Q: The target is a DUF2513 domain-containing protein from Aliivibrio fischeri.

Target sequence: MKGVTVKREIELVRDILFSIEKTDDIKSINTYPLDIVNKHVDLLIEGGFVIKNNYGFDSVFLIDYRLTWNGHEFLDAIRQNEVWSTIKTEFKDASISTIFKVGKELVEGITKKKLEKYIGFES

Starting minibinder: SKKEVERLKRELLRILLKGGKKAKKEAAKVLKKLAKAGYPVEFLKNIVEFAVEHGFDEAVRKLVRIAKKLYGEKEAKKVKKKVEEKAEEVRNQ

The predicted pose of the binder on its target:
Amino acid sequence: MKGVTVKREIELVRDILFSIEKTDDIKSINTYPLDIVNKHVDLLIEGGFVIKNNYGFDSVFLIDYRLTWNGHEFLDAIRQNEVWSTIKTEFKDASISTIFKVGKELVEGITKKKLEKYIGFES
Amino acid sequence: SKKEVERLKRELLRILLKGGKKAKKEAAKVLKKLAKAGYPVEFLKNIVEFAVEHGFDEAVRKLVRIAKKLYGEKEAKKVKKKVEEKAEEVRNQ
């Protein structure tokens, strides 16, 4: 093996988004090693869902996070139980970007009751 | 238009039922046309990629599982029935 590949943990992604929404930090997440949590946060930042803030007096201890617009939309989609259940079981190996886009489509399908349009059969 | 979307979905189904080495490229072209017509393609693209990799029947099983989770057993049976009807229509042309 060429070193350690960090597999995306979809439940960790959800936990990070919830934690940042509630407390602007990731301190409550202790179910994974910190380096794994930080790597997932980096993926969410790279994807445009999370912003890392450094409060730039002489103290690096003042780090917090916030959700972007897309971060809030992502969390809103996966907070719906039917969407989350589908993502956990049928899309767990997909990229974070794909999960976000699929999640938005599934929420729109449920909300607008246009099942055939989003599931691929004639209305 | 609604008729163009239906034509493209039928063509996509034909590609997936035939399969083969070029199925991925051909399906991608149809998905692009569906996107241009305003049809949402992110969910559909995932199902299509699954079908190319694992076969049409496995993709239908995945679609039905998802429909059950989202809409319940009754709606999942309708989805299964409609997909199977469309597939049979395409096979018989």
């Amino acid at each position: 093996m060429k070193g350690v590949t960090v597999k995306r943990e979809i439940e960790l992604v959800r936990d990070i988004l919830f934690s940042i929404e509630k407390t602007d930090d990731i301190k409550s997440i202790n179910t994974y090693p910190l380096d794994i949590v930080n790597k997932h946060v980096d993926l969410l930042i790279e994807g445009g869902f999370v912003i890392k803030n450094n409060y730039g007096f002489d103290s690096v201890f003042l780090i917090d996070y916030r959700l972007t617009w897309n971060g809030h939309e992502f969390l809103d989609a996966i907070r719906q139980n039917e969407v989350w259940s589908t993502i956990k079981t049928e899309f767990k190996d997909a990229s974070i970007s794909t999960i976000f886009k699929v999640g938005k489509e599934l929420v729109e399908g449920i909300t607008k009751k246009k099942l055939e349009k989003y599931i691929g059969f004639e209305s | 238009s609604k008729k163009e979307v239906e034509r493209l979905k039928r063509e996509l189904l034909r590609i997936l039922l035939k399969g083969g080495k070029k199925a991925k490229k051909e399906a991608a072209k149809v998905l692009k046309k569906l996107a241009k017509a305003g049809y949402p393609v992110e969910f559909l693209k995932n199902i299509v990629e699954f079908a190319v990799e694992h076969g049409f029947d496995e993709a239908v099983r995945k679609l039905v599982r998802i429909a059950k989770k989202l809409y319940g057993e009754k709606e999942a049976k309708k989805v299964k029935k409609k997909v199977e009807e469309k597939a049979e229509e395409v096979r018989n042309q």

A: Every structure described here, and every gain, loss or lack of change in binding, is computed rather than measured.

Q: The first trial changes Leu63 to Thr in the binder's fourth helix, where the leucine rests against target Ile119. What happens?

A: The variant is predicted to bind much worse, with no reliable placement on the target. Threonine is shorter, more polar and less suited to a helix, so it probably cannot maintain this hydrophobic contact.

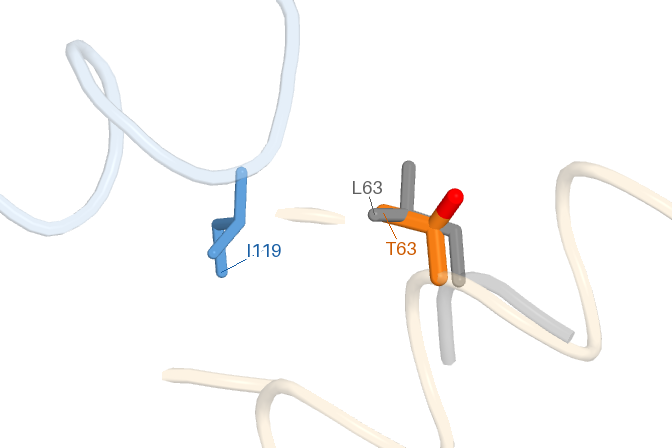
Leu63 to Thr beside target Ile119, with the old side chain gray, the new one orange and target residues blue. Each close-up shows one of several predicted models, with close polar atoms joined by dashes; some don't hold up in repeat predictions, and the text doesn't count them.

Q: Binder Lys9, in the first helix, grazes target Gly120, Phe121 and Glu122. What about Lys9 to Arg?

A: Predicted affinity is essentially unchanged, and the starting design remains the parent sequence. Arginine lies against target Gly120 and Phe121 and hydrogen bonds to their backbone, but these contacts bring no evident benefit.

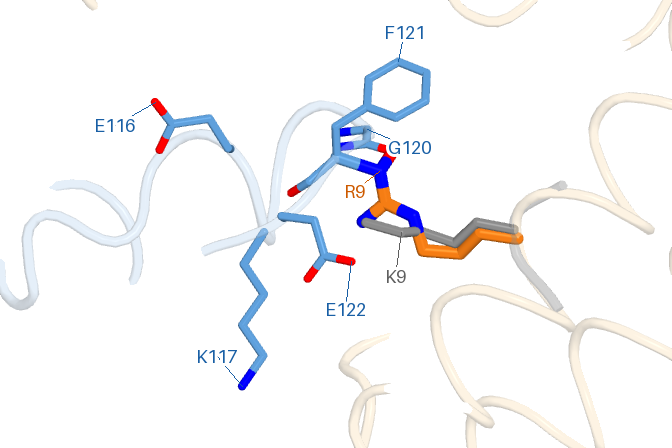
Lys9 to Arg, with target Glu116, Lys117, Gly120, Phe121 and Glu122.

Q: Next come Glu42 to Ser and Tyr71 to Leu. Binder Glu42 touches target Lys101 and Glu105, bonding to the latter through its own backbone, while Tyr71 meets target Ile110 and Leu115.

A: The pair is predicted to bind worse. Serine keeps the backbone bond, adds a hydrogen bond to target Glu105 and touches Lys101 and Val102. Leucine retains target Leu115 but loses Ile110. That loss, or the missing negative charge near Lys101, could be responsible.

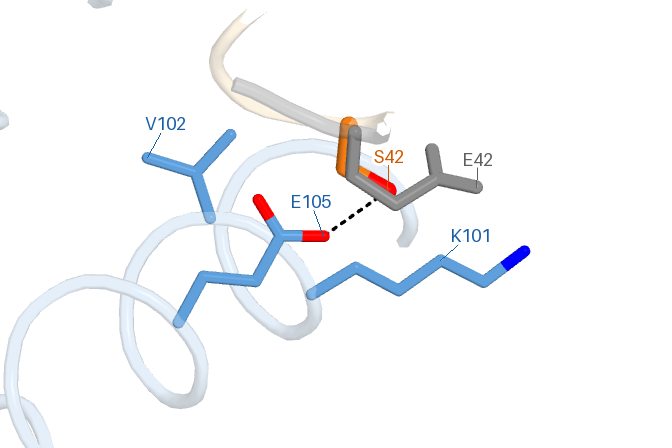
Glu42 to Ser, with target Lys101, Val102 and Glu105.

Q: What about Tyr39 to Phe with Phe43 to Asn? The binder's loop residue Tyr39 skims target Glu116, Lys117 and Gly120. Phe43, in the third helix, sits against target Phe91, Leu106 and Tyr118, and its backbone bonds to Glu105.

A: Predicted affinity decreases sharply, and the binding mode becomes uncertain. Putting a small polar amide into that hydrophobic cluster is the likelier cause, although the trial does not separate the substitutions.

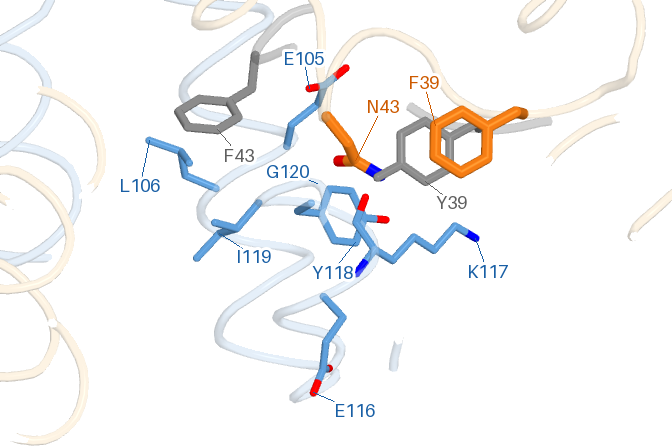
Phe43 to Asn and Tyr39 to Phe, overlaid on the parent's pose, with target Glu105, Leu106 and Glu116 through Gly120.

Q: Binder Lys2 only brushes target Ser123, while Ile66, in the fourth helix, contacts target Thr86, Glu90 and Phe91. How do Lys2 to Thr and Ile66 to Lys fare?

A: Together they are predicted to bind worse, and no dependable complex emerges. Lysine might pair with target Glu90, but it probably makes a poor replacement for isoleucine against Phe91. A contribution from Thr2 cannot be excluded.

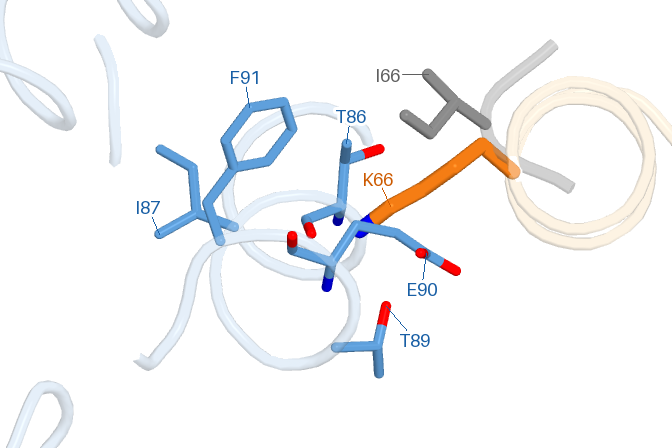
Ile66 to Lys, overlaid on the parent's pose, with target Thr86, Ile87, Thr89, Glu90 and Phe91.

Q: Back at the binder's contact with target Ile119, what does Leu63 to Gln do?

A: Predicted affinity decreases, and the binder's position is uncertain. Glutamine suits a helix better than threonine, yet both lose ground, which suggests that this site needs a nonpolar side chain.

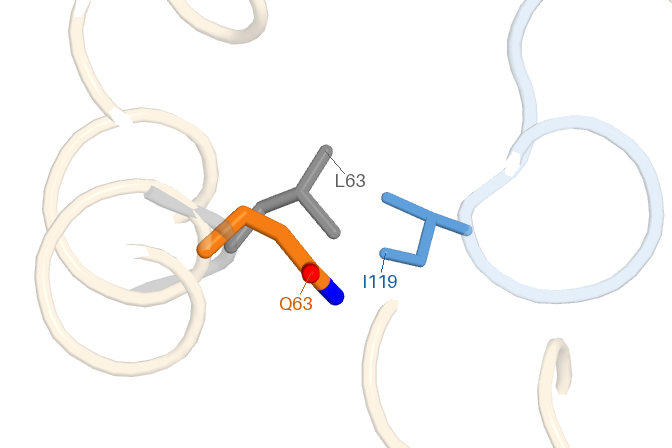
Leu63 to Gln, overlaid on the parent's pose, with target Ile119.

Q: Arg65, in the binder's fourth helix, forms a salt bridge with target Glu90. What follows from Arg65 to Gln?

A: The variant is predicted to bind worse. Glutamine makes no lasting target contact, and binder Ile66 loses touch with target Thr86 and Phe91, though some contacts appear elsewhere. The salt bridge probably helps hold this helix in place.

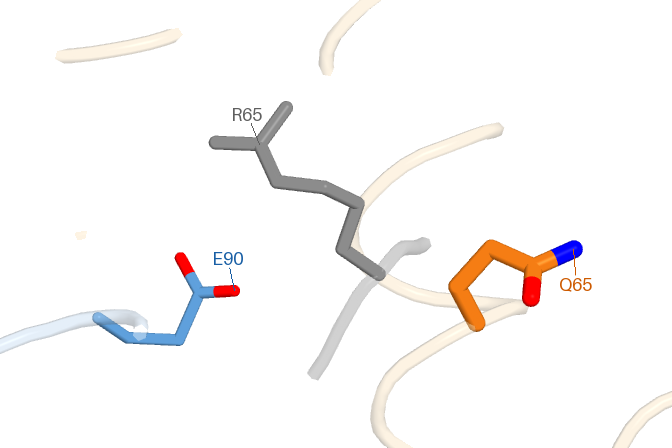
Arg65 to Gln, with target Glu90.

Q: And Glu42 to Lys, where the binder's glutamate lies beside target Lys101 and Glu105?

A: A large decrease in affinity is predicted, with no trustworthy docking arrangement. Lysine may repel target Lys101. A positive charge is also generally unfavorable at the start of a helix, where this residue sits.

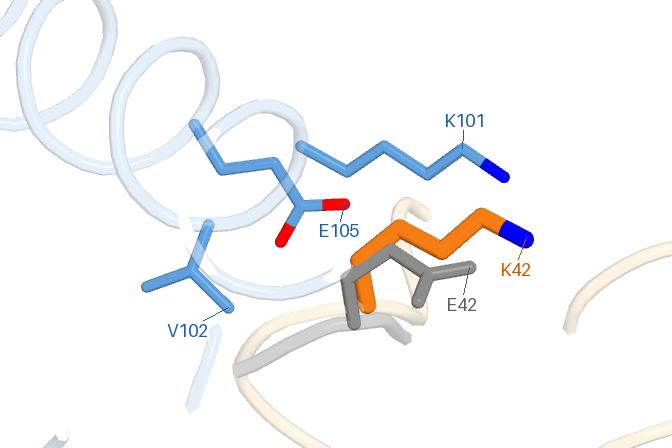
Glu42 to Lys, with target Lys101, Val102 and Glu105.

Q: The next trial combines Leu44 to Phe in the binder's third helix with Lys86 to Gln in its fifth. Neither original residue touches the target consistently.

A: This design is predicted to bind better and becomes the parent sequence. The binder shifts, with Phe44 reaching target Tyr118 and Ile119, and Gln86 meeting Phe121. Binder Glu6 also gains target Phe121 and the backbone of Glu122, while Lys9 bonds to the backbone of target Lys117. Fuller coverage of the target's C-terminal region probably helps, though neither substitution can be credited alone.

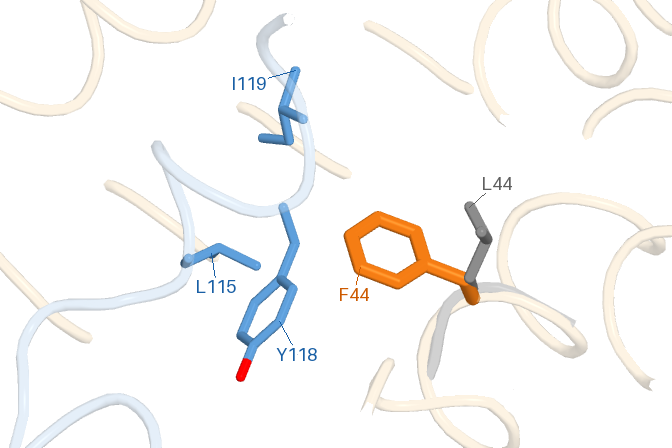
Leu44 to Phe, with target Leu115, Tyr118 and Ile119.

Q: Binder Tyr71, at the end of the fourth helix, now rests on target Leu115. What about Tyr71 to Gln?

A: Predicted affinity increases, and the substitution joins the parent sequence. Glutamine hydrogen bonds to the backbone of target Ile110, Lys113 and Leu115, and lies against Lys114 and Leu115. Its amide can both donate and accept hydrogen bonds, which likely suits this exposed backbone better than tyrosine or the leucine tried earlier. The binder's fifth helix also gains contacts, although its Lys69 loses a salt bridge to target Glu90.

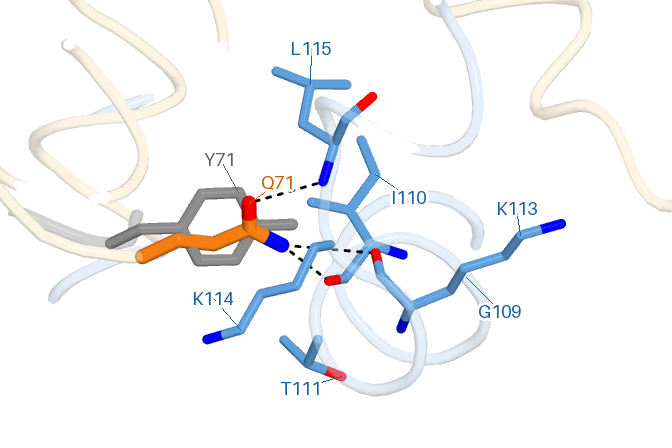
Tyr71 to Gln, with target Gly109, Ile110, Thr111, Lys113, Lys114 and Leu115.

Q: Glu75, in the binder's fifth helix, touches target Lys114 but is also near the like charge of Glu116. What does Glu75 to Leu do?

A: It is predicted to bind far worse, leaving the complex poorly defined. Leucine removes any repulsion, but this charged patch may favor a polar residue that complements target Lys114.

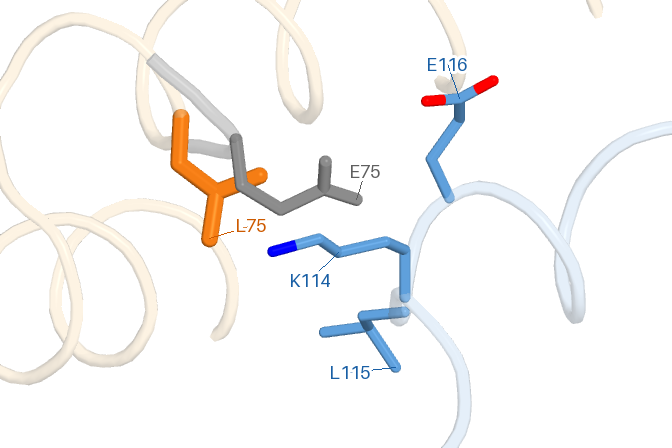
Glu75 to Leu, overlaid on the parent's pose, with target Lys114, Leu115 and Glu116.

Q: Binder Gln86 lies against target Gly120 and Phe121 and hydrogen bonds to the Phe121 backbone. How does Gln86 to Val compare?

A: Predicted affinity decreases. Valine still touches target Phe121 but loses Gly120 and the hydrogen bond, and binder Leu13 also parts from Phe121. Glutamine's reach and polar tip both seem useful here.

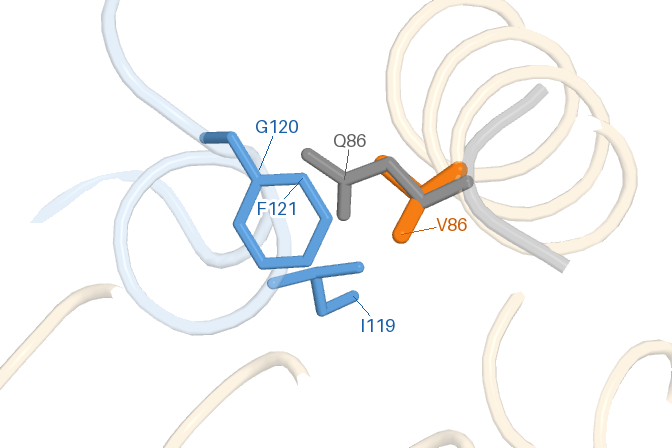
Gln86 to Val, with target Ile119, Gly120 and Phe121.

Q: Binder Tyr39 now contacts target Tyr118 and hydrogen bonds to its backbone. What about Tyr39 to Phe alone?

A: The variant is predicted to bind worse. The ring stays against target Tyr118, but the hydrogen bond goes with the hydroxyl, apparently with nothing to compensate.

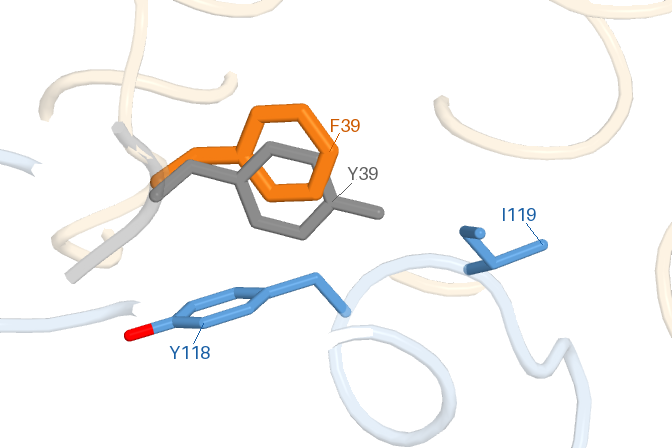
Tyr39 to Phe, with target Tyr118 and Ile119.

Q: Binder Arg65 still forms its salt bridge with target Glu90. What happens with Arg65 to Glu?

A: Predicted affinity decreases steeply. The new glutamate stays against target Glu90, putting like charges together. Removing the positive charge hurt in an earlier parent and reversing it hurts greatly here, which points to electrostatics.

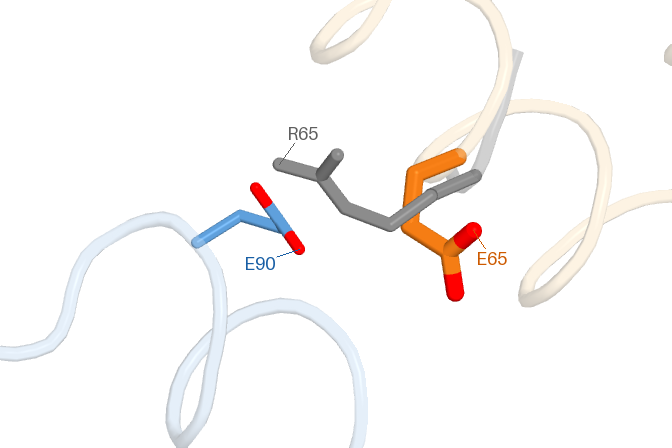
Arg65 to Glu, with target Glu90.

Q: Next are Asn46 to Lys and Leu70 to Glu. Binder Asn46 touches target Phe91, and Leu70 touches target Glu82.

A: The combination is predicted to bind much worse, without a credible bound position. Glu70 could repel target Glu82, and Lys46 would bring a charge beside Phe91. Either or both may be responsible.

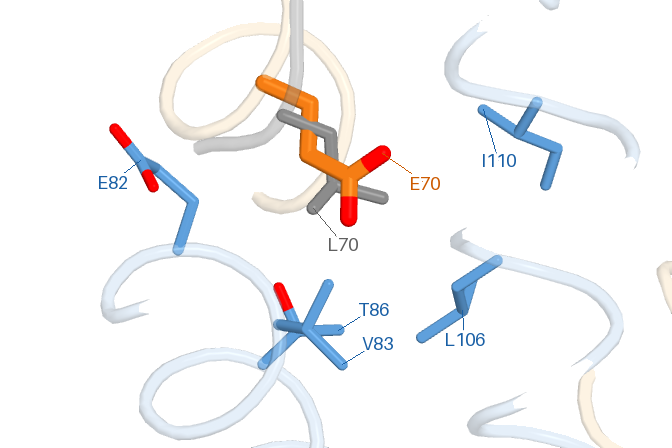
Leu70 to Glu, overlaid on the parent's pose, with target Glu82, Val83, Thr86, Leu106 and Ile110.

Q: What about Tyr39 to Met with Lys62 to Met? Binder Tyr39 and Lys62 touch target Tyr118 and Glu90 respectively, each hydrogen bonding to its partner's backbone.

A: Predicted affinity increases, and both substitutions enter the parent sequence. Those hydrogen bonds disappear, but Met39 stays against target Tyr118, and Met62 reaches Phe91 as well as Glu90. Binder Lys9 now bonds to the Tyr118 backbone. That replacement bond and the added cover over Phe91 may explain why losing the hydroxyl is tolerated here, unlike with Phe39. Each methionine's share is unknown.

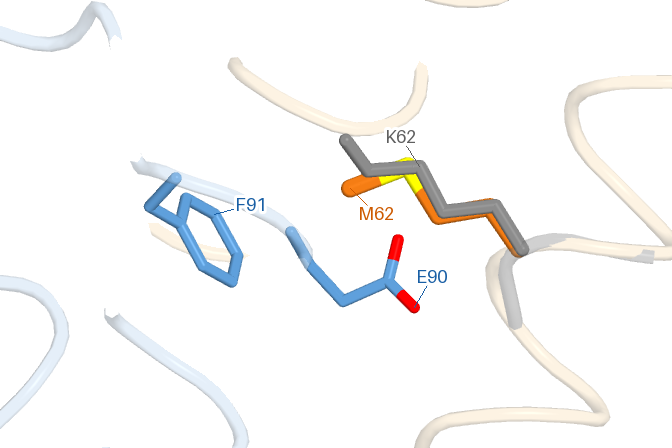
Lys62 to Met, with target Glu90 and Phe91.

Q: Binder Lys9 bonds to the backbone of target Lys117, Tyr118 and Gly120 and touches Phe121. Binder Glu75 sits by target Lys114 and Glu116. How do Lys9 to Glu and Glu75 to Arg fare?

A: The design is predicted to bind far worse, and its placement is unreliable. Glutamate cannot donate hydrogen bonds to backbone carbonyls as lysine does, and Arg75 may repel target Lys114. The trial cannot distinguish these explanations.

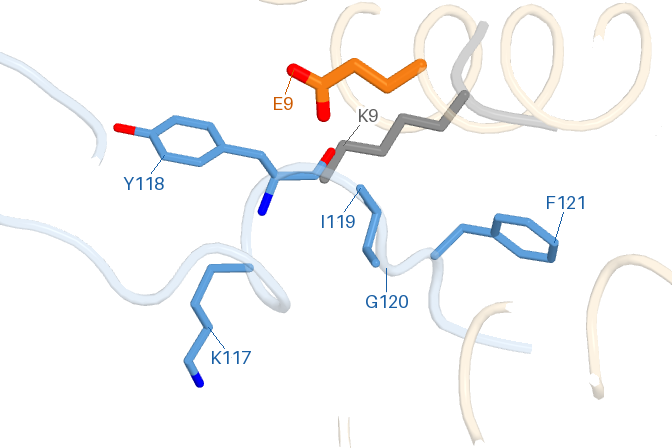
Lys9 to Glu, overlaid on the parent's pose, with target Lys117 through Phe121.

Q: And Asn46 to Tyr with Lys69 to Ile? Binder Asn46 touches target Phe91, while Lys69 hydrogen bonds to target Ser85 and Thr89 and contacts Thr86.

A: Predicted affinity stays about level, so the parent sequence is retained. Tyr46 touches target Phe91 and Ala94, while Ile69 meets Glu82 and Ser85 without the hydrogen bonds. New packing may roughly offset the lost polar contacts.

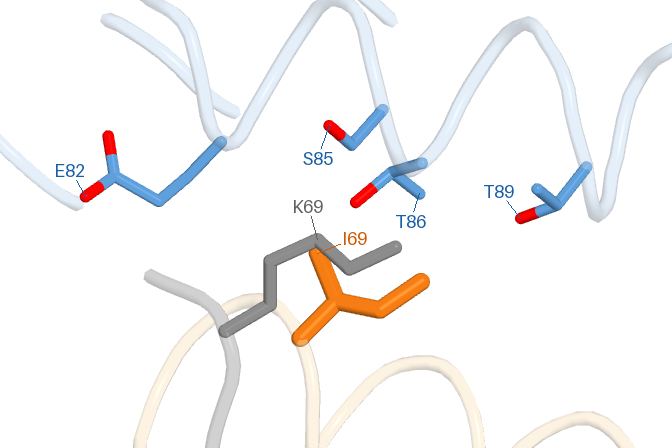
Lys69 to Ile, with target Glu82, Ser85, Thr86 and Thr89.

Q: Which design is best overall?

A: The one carrying Tyr39 to Met, Leu44 to Phe, Lys62 to Met, Tyr71 to Gln and Lys86 to Gln. It is predicted to bind far better than the starting design, with a confidently modelled interface.

Final sequence: SKKEVERLKRELLRILLKGGKKAKKEAAKVLKKLAKAGMPVEFFKNIVEFAVEHGFDEAVRMLVRIAKKLQGEKEAKKVKKKVEEQAEEVRNQ

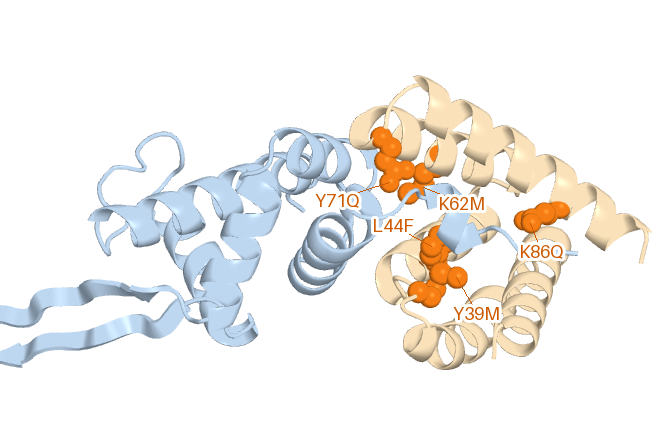
The whole final complex, with the target pale blue, the binder pale orange and side chains that differ from the start as orange spheres.

Q: What does this target want from a binder?

A: The predictions favor hydrophobic cover for target Phe91, Leu106, Ile110, Tyr118 and Ile119, supplied by binder Met39, Phe43, Phe44, Met62, Leu63 and Ile66. Of these, only Leu63 is changed in isolation, so the evidence for the others is less direct.

Around that core, they favor long polar side chains that reach the target's backbone: Gln71 at target Ile110, Lys113 and Leu115, Gln86 at Phe121, and Lys9 at Lys117, Tyr118 and Gly120. Arginine also serves at position 9 in the starting design. The backbone of binder residues 41 to 43 holds target Glu105 in the final model. For charge, the preferences are Arg65 opposite target Glu90, Glu42 near Lys101 and Glu75 near Lys114.

The predictions argue against polar residues at binder position 63, removing or reversing the charge at 65, lysine at 42, leucine at 75, valine at 86 and phenylalanine at 39. Paired substitutions also suggest avoiding asparagine at 43, lysine at 46 or 66, glutamate at 9 or 70, and arginine at 75.